The target was a DUF1433 domain-containing protein from Bacillaceae: MNQQTYDDETIQKAMETAESYLKNNYKDIQSVEFDDKDFTSPMGGFLVTGKINGTAKFSVSMDNNFRVGSLGRGHGFPEEKDECKDKTCDY

The starting design was an 86-residue minibinder: SPKVDAKITVNGNRVVIRATVDGKSLELKIKVSKKGLETIDFDSPDGKIEYGSFEGRVDLKTRILKVRVDLEKPKAVVIFVIQLTN

Predicted structure:
């Protein structure tokens, strides 16, 4: 059994932040499904994982202030929105 | 633990890792910036690797990039440590 250092409300905010990041920065986000697992990152902060549109896997890394640090993109990931290619759009 | 062979190319703000894990191919294309890590794109060129997650961190002082890949098939954790050149 994993011991989690974050309460449920904090984990929920990390999940909402990850979804907001994806929807604001990427084209054609039709669905976001979260994995049923502990999103505590082994490297510190959060690692929120799941699937977009039932197929493309994502791994959103973020810090304790809910700032996205990186996005891991699996096969078939949608393209970034054109206005977000040179800078991260607000989330 | 699995046998990992890797060729790592660092060119400006792009890092490409081409590796085999127990003979199965993976490729990571990584975009970095002066603020740190931005994206990691995973591919399984031979279709034989299934990952669960991956993430990375850049130490802004040393400019060392660490990338952790949690694979489901084969079941393994693979860590790459890369000195950035910028």
């Amino acid at each position: 059994m994993n011991q989690q250092t974050y309460d449920d409300e904090t984990i929920q905010k990390a999940m909402e932040t990850a979804e907001s990041y994806l929807k604001n920065n990427y084209k054609d986000i039709q669905s976001v499904e979260f994995d049923d697992k502990d999103f505590t990152s082994p490297m510190g902060g959060f690692l929120v994982t799941g699937k977009i549109n039932g197929t493309a896997k994502f791994s959103v890394s973020m810090d304790n202030n809910f700032r996205v640090g990186s996005l891991g993109r699996g096969h078939g990931f949608p393209e970034e929105k054109d206005e977000c290619k040179d800078k991260t759009c607000d989330y | 633990s699995p046998k990992v062979d890797a060729k790592i190319t660092v060119n400006g703000n792009r890092v490409v890792i081409r590796a085999t894990v127990d003979g199965k191919s993976l490729e990571l294309k990584i975009k970095v910036s002066k603020k740190g890590l931005e994206t990691i794109d995973f591919d399984s060129p031979d279709g034989k690797i299934e990952y669960g997650s991956f993430e990375g961190r850049v130490d802004l002082k040393t400019r060392i990039l660490k990338v952790r890949v949690d694979l489901e098939k084969p079941k393994a954790v693979v860590i790459f440590v890369i000195q950035l050149t910028n």

The site consisted mainly of target strands and nearby loops. Binder strand 4 paired backbone to backbone with target Leu71 and Arg73, while strand 5 ran past target Lys57, Ser59 and Ser61 toward the loop spanning Ser41 to Gly44. Nothing was measured in an assay: all structures and effects on binding were computed. Each variant was made from, and compared with, the best design so far, called the baseline.

The R68W substitution was predicted to be neutral for affinity. On strand 6, binder Arg68 had rested against target Pro42 and Met43, and tryptophan did the same, suggesting that either large side chain could cover this nonpolar patch. The baseline kept its arginine.

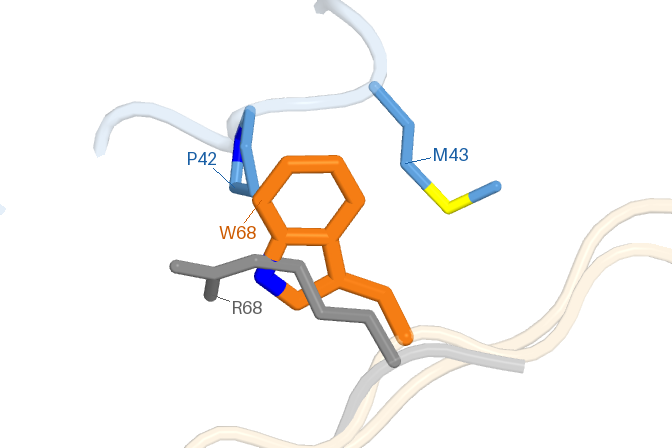
R68W beside target Pro42 and Met43, with the old side chain in gray, the new one in orange and target residues in blue. In every panel, a dashed line is a polar contact in that particular model; the text follows the consensus of the predictions, so the two can differ.

With D43S, the modelled complex seemed just as tightly bound. Neither aspartate nor serine at this strand 4 position held a steady contact with the target, which probably explains why removing the charge mattered little. The mutation was not kept.

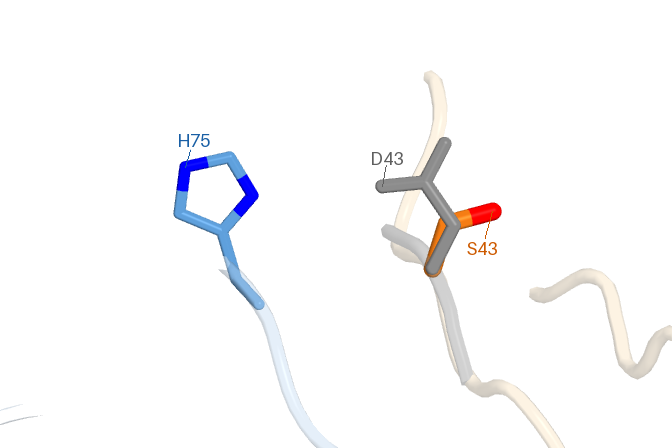
D43S, shown with target His75.

The next change was D41E, and the predicted outcome for binding was a steep decline. Binder Asp41, on strand 4, had lain against target Arg73 and formed a salt bridge with it. Glutamate preserved both interactions. Elsewhere, binder Glu50 gained a salt bridge to target Lys57, and binder Glu55 lost its hydrogen bond to target Ser61. The longer side chain may have fitted less comfortably, but the contacts did not account for so large a penalty.

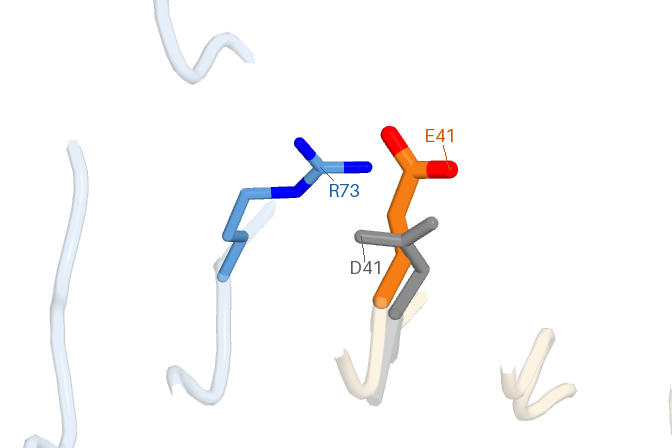
D41E, shown with target Arg73.

Predicted engagement of the target by the D41L variant waned sharply. Leucine still touched target Arg73 but could not form the salt bridge. Binder Thr39 also lost contact with that arginine, and the bond from binder Glu55 to target Ser61 disappeared. A nonpolar side chain was plausibly a poor partner for the charged guanidinium group. Asp41 stayed in the baseline.

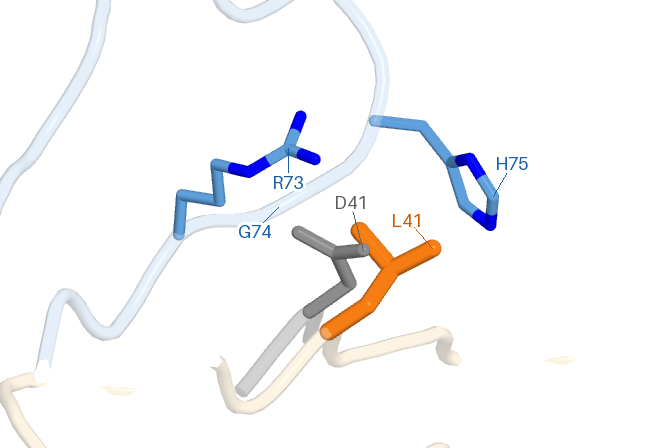
D41L, shown with target Arg73, Gly74 and His75.

Carrying F54V, the binder was expected to attach more firmly. On strand 5, Phe54 had contacted target Gly72 and Arg73 while its backbone hydrogen-bonded to target Ser59. Valine gave up only the Arg73 contact. As nothing new was formed, the gain may have come from a small, beta-branched residue suiting both the strand and the available space. This variant became the baseline.

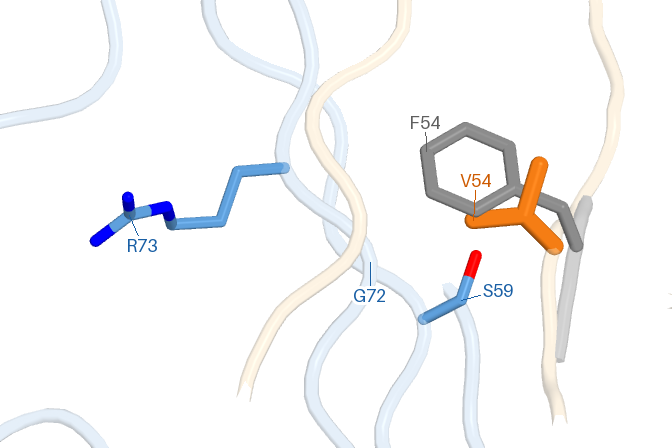
F54V, shown with target Ser59, Gly72 and Arg73.

The S53L substitution greatly reduced predicted affinity and was discarded. Binder Ser53, on strand 5, had only grazed target Leu47, Thr49 and Ser59. Leucine settled against the first two, but binder Glu55 and Arg57 lost their hydrogen bonds to target Ser61, and Arg57 also let go of the target Gly44 backbone. The added bulk may have bought local packing at the cost of displacing the rest of the strand.

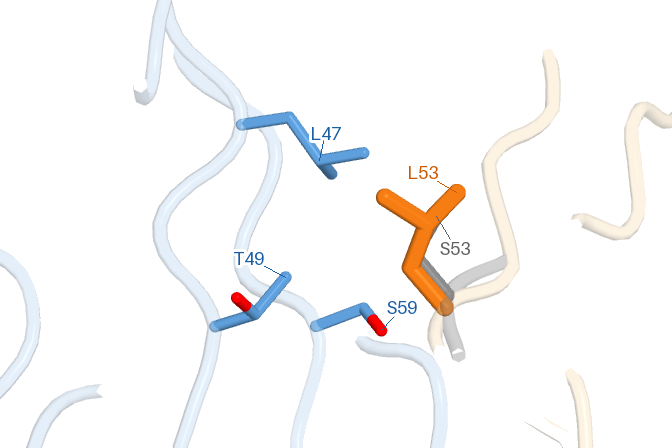
S53L, shown with target Leu47, Thr49 and Ser59.

With K66N, the complex appeared about as tightly bound in the prediction. Lysine and asparagine at this strand 6 position both merely brushed target Met43, so there was apparently little to gain or lose. The baseline was unchanged.

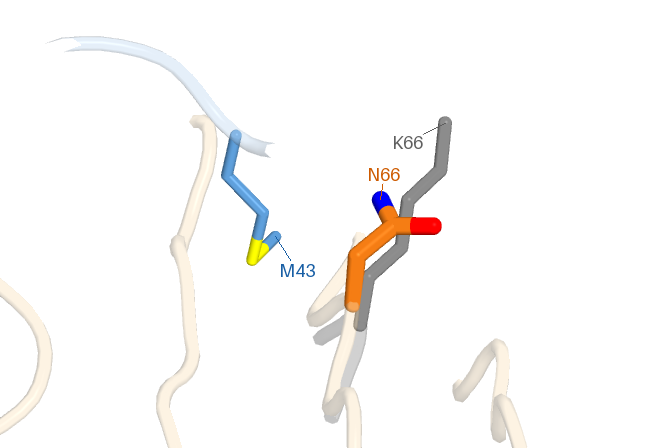
K66N, shown with target Met43.

The binder next received V54H, and the computed outcome was a decline. Histidine retained valine's backbone hydrogen bond to target Ser59 and its contact with Gly72. However, binder Tyr51 lost its bond to the target Gly74 backbone, and binder Glu55 and Arg57 lost theirs to target Ser61. Both histidine and phenylalanine had now fared worse than valine, suggesting that a ring suited this position less well than a compact side chain. Valine stayed.

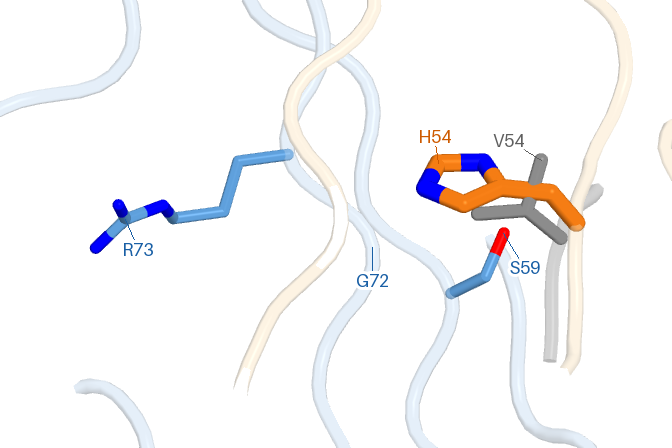
V54H, shown with target Ser59, Gly72 and Arg73.

Modelled engagement by the R57L variant persisted essentially unchanged. On strand 5, Arg57 had leaned on target Met43 and hydrogen-bonded to Ser61 and to the backbones of Met43 and Gly44. Leucine kept only the Met43 packing, and binder Glu55 lost its bond to target Ser61 too. Nonpolar contact with the methionine may have been enough, since hydrogen bonds that replace bonds to water often yield little net gain. The result also cautioned against blaming earlier declines on the Ser61 bonds alone. The baseline retained Arg57.

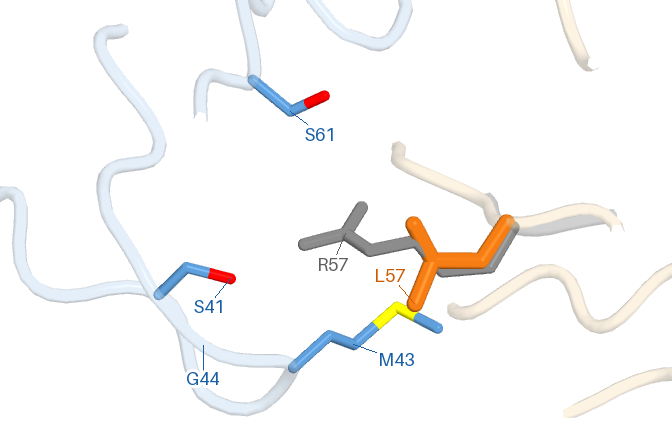
R57L, shown with target Ser41, Met43, Gly44 and Ser61.

Carrying D43N, the binder was predicted to attach with equal firmness. In this baseline, binder Asp43 made glancing contact with target His75, whereas asparagine had no stable partner. As with serine earlier, the charge seemed dispensable, and the mutation was not carried forward.

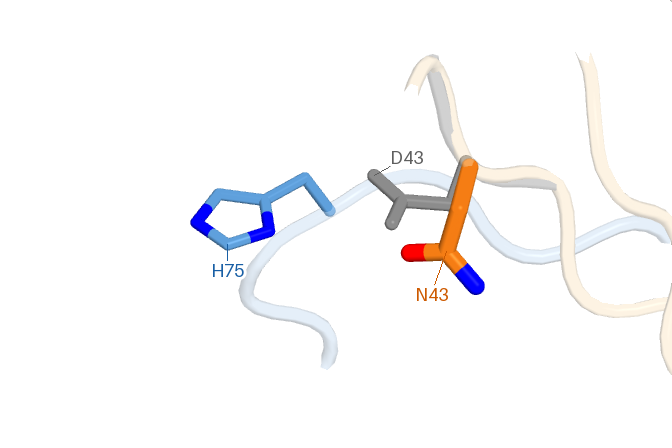
D43N, shown with target His75.

The G56K substitution lowered computed affinity substantially. Binder Gly56, on strand 5, had sat just within reach of target Met43 and Ser70. Lysine reached target Gly69, but binder Val54 came away from target Gly72, and hydrogen bonds were lost from binder Glu55 to target Ser61 and from binder Arg57 to target Gly44. Having no side chain, glycine probably let the strand lie close to the target, and it remained in place.

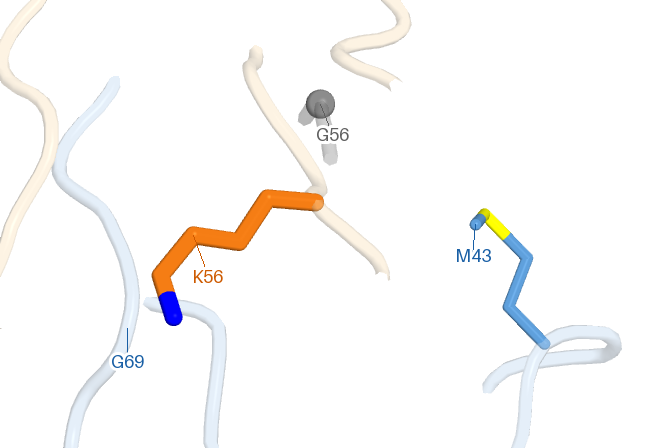
G56K, shown with target Met43 and Gly69.

With E55S, the predicted complex seemed more loosely bound. Binder Glu55, on strand 5, had hydrogen-bonded to target Ser41 and Ser61 while lying against Met43 and Leu47. Serine kept only the Leu47 contact. Binder Arg57 also lost its bond to target Ser61, and binder Arg68 its contact with target Met43. Serine was presumably too short to span the target's loop and strand, and the baseline kept glutamate.

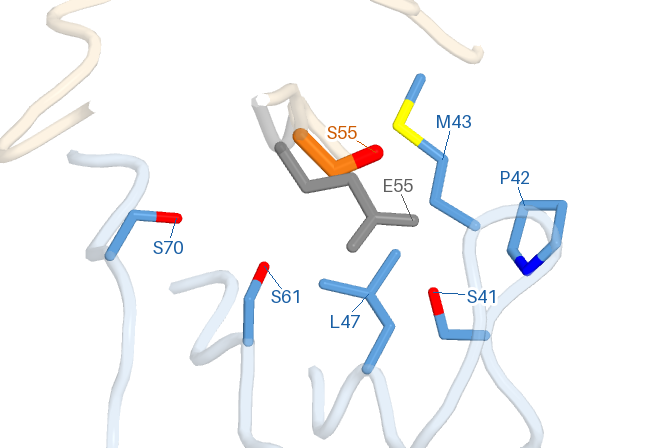
E55S, shown with target Ser41, Pro42, Met43, Leu47, Ser61 and Ser70.

The next change was E38M, and the predicted outcome was an improvement. On strand 4, Glu38 had paired through its backbone with target Leu71. Methionine extended that pairing to target Gly69 and took over the contact with target Ser70 from binder Leu37. The backbone of binder Gly56 also gained a hydrogen bond to Ser70. The benefit may therefore have come from better seating of the strands. E38M+F54V became the baseline.

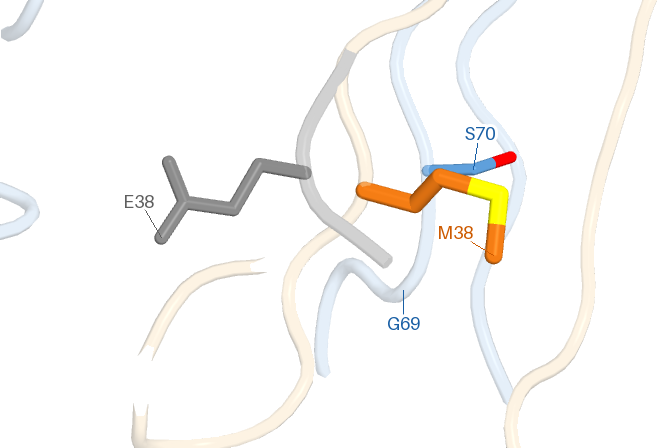
E38M, shown with target Gly69 and Ser70.

Engagement by the M38S variant was computed to hold steady. Serine preserved the backbone pairing with target Gly69 and Leu71 and the contact with Ser70, although binder Glu55 and Arg57 lost their hydrogen bonds to target Ser61. Because so different a side chain did about as well, the preceding gain probably owed more to removing glutamate than to methionine's hydrophobicity. Met38 was retained.

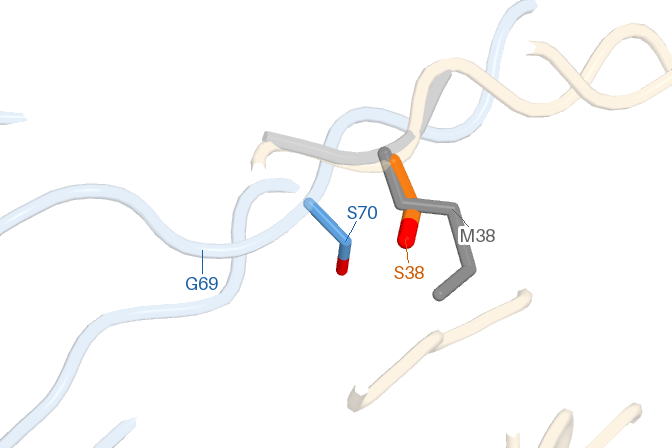
M38S, shown with target Gly69 and Ser70.

Carrying L37T, the binder was expected to hold on about as firmly. Leu37, on strand 4, had by now come to rest against target Tyr21 and Val68, while threonine only skimmed target Val68, Gly69 and Thr88. That hydrophobic packing apparently added little, or threonine's preference for strands offset its loss. The baseline kept leucine.

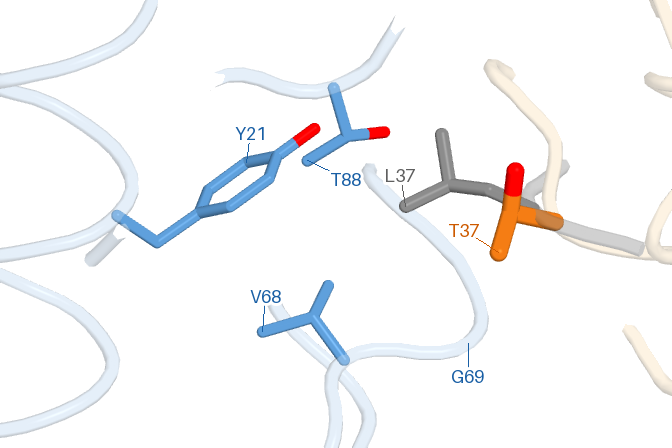
L37T, shown with target Tyr21, Val68, Gly69 and Thr88.

The D41N substitution was neutral with respect to predicted affinity and was not adopted. Asparagine replaced the salt bridge and packing against target Arg73 with a hydrogen bond. Set beside the poor results for glutamate and leucine, this suggested that binder position 41 needed a short polar side chain more than a negative charge.

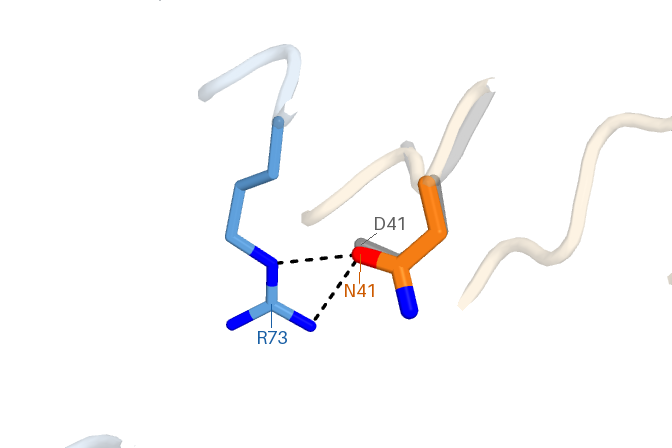
D41N, shown with target Arg73.

The best design overall was E38M+F54V, which had a confidently modelled interface and was predicted to bind far better than the start: SPKVDAKITVNGNRVVIRATVDGKSLELKIKVSKKGLMTIDFDSPDGKIEYGSVEGRVDLKTRILKVRVDLEKPKAVVIFVIQLTN

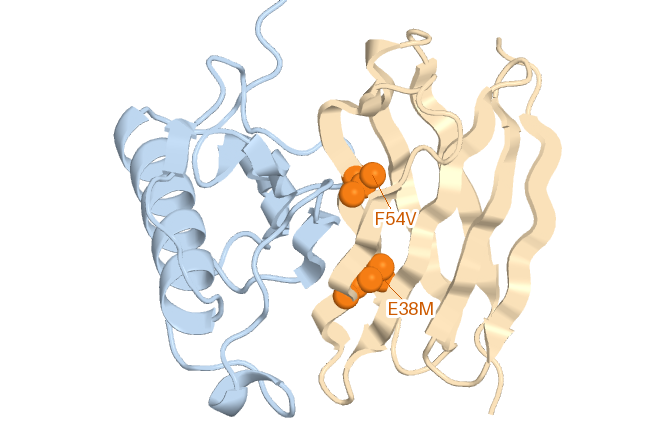
The final complex, with the target in pale blue, the binder in pale orange and the side chains of binder Met38 and Val54 as orange spheres.

Taken together, the predictions favored a binder whose strands lay close against this target, with positions 38, 40 and 42 pairing through the backbone with target Gly69, Leu71 and Arg73. Methionine or serine served better than glutamate at binder position 38. Position 41 called for a short polar partner for target Arg73, either aspartate or asparagine, and tolerated neither glutamate nor leucine.

On strand 5, where binder Tyr51 contacted target Lys57 and Gly74 but was never varied, the predictions favored a small serine at 53, a compact valine at 54, the reach of glutamate at 55 and glycine at 56. The changes to avoid were added bulk at 53 or 56, a ring at 54 and a shortened side chain at 55. Binder positions 57 and 68 accepted nonpolar replacements that still covered target Met43, and positions 37, 43 and 66 were indifferent to the mutations tried.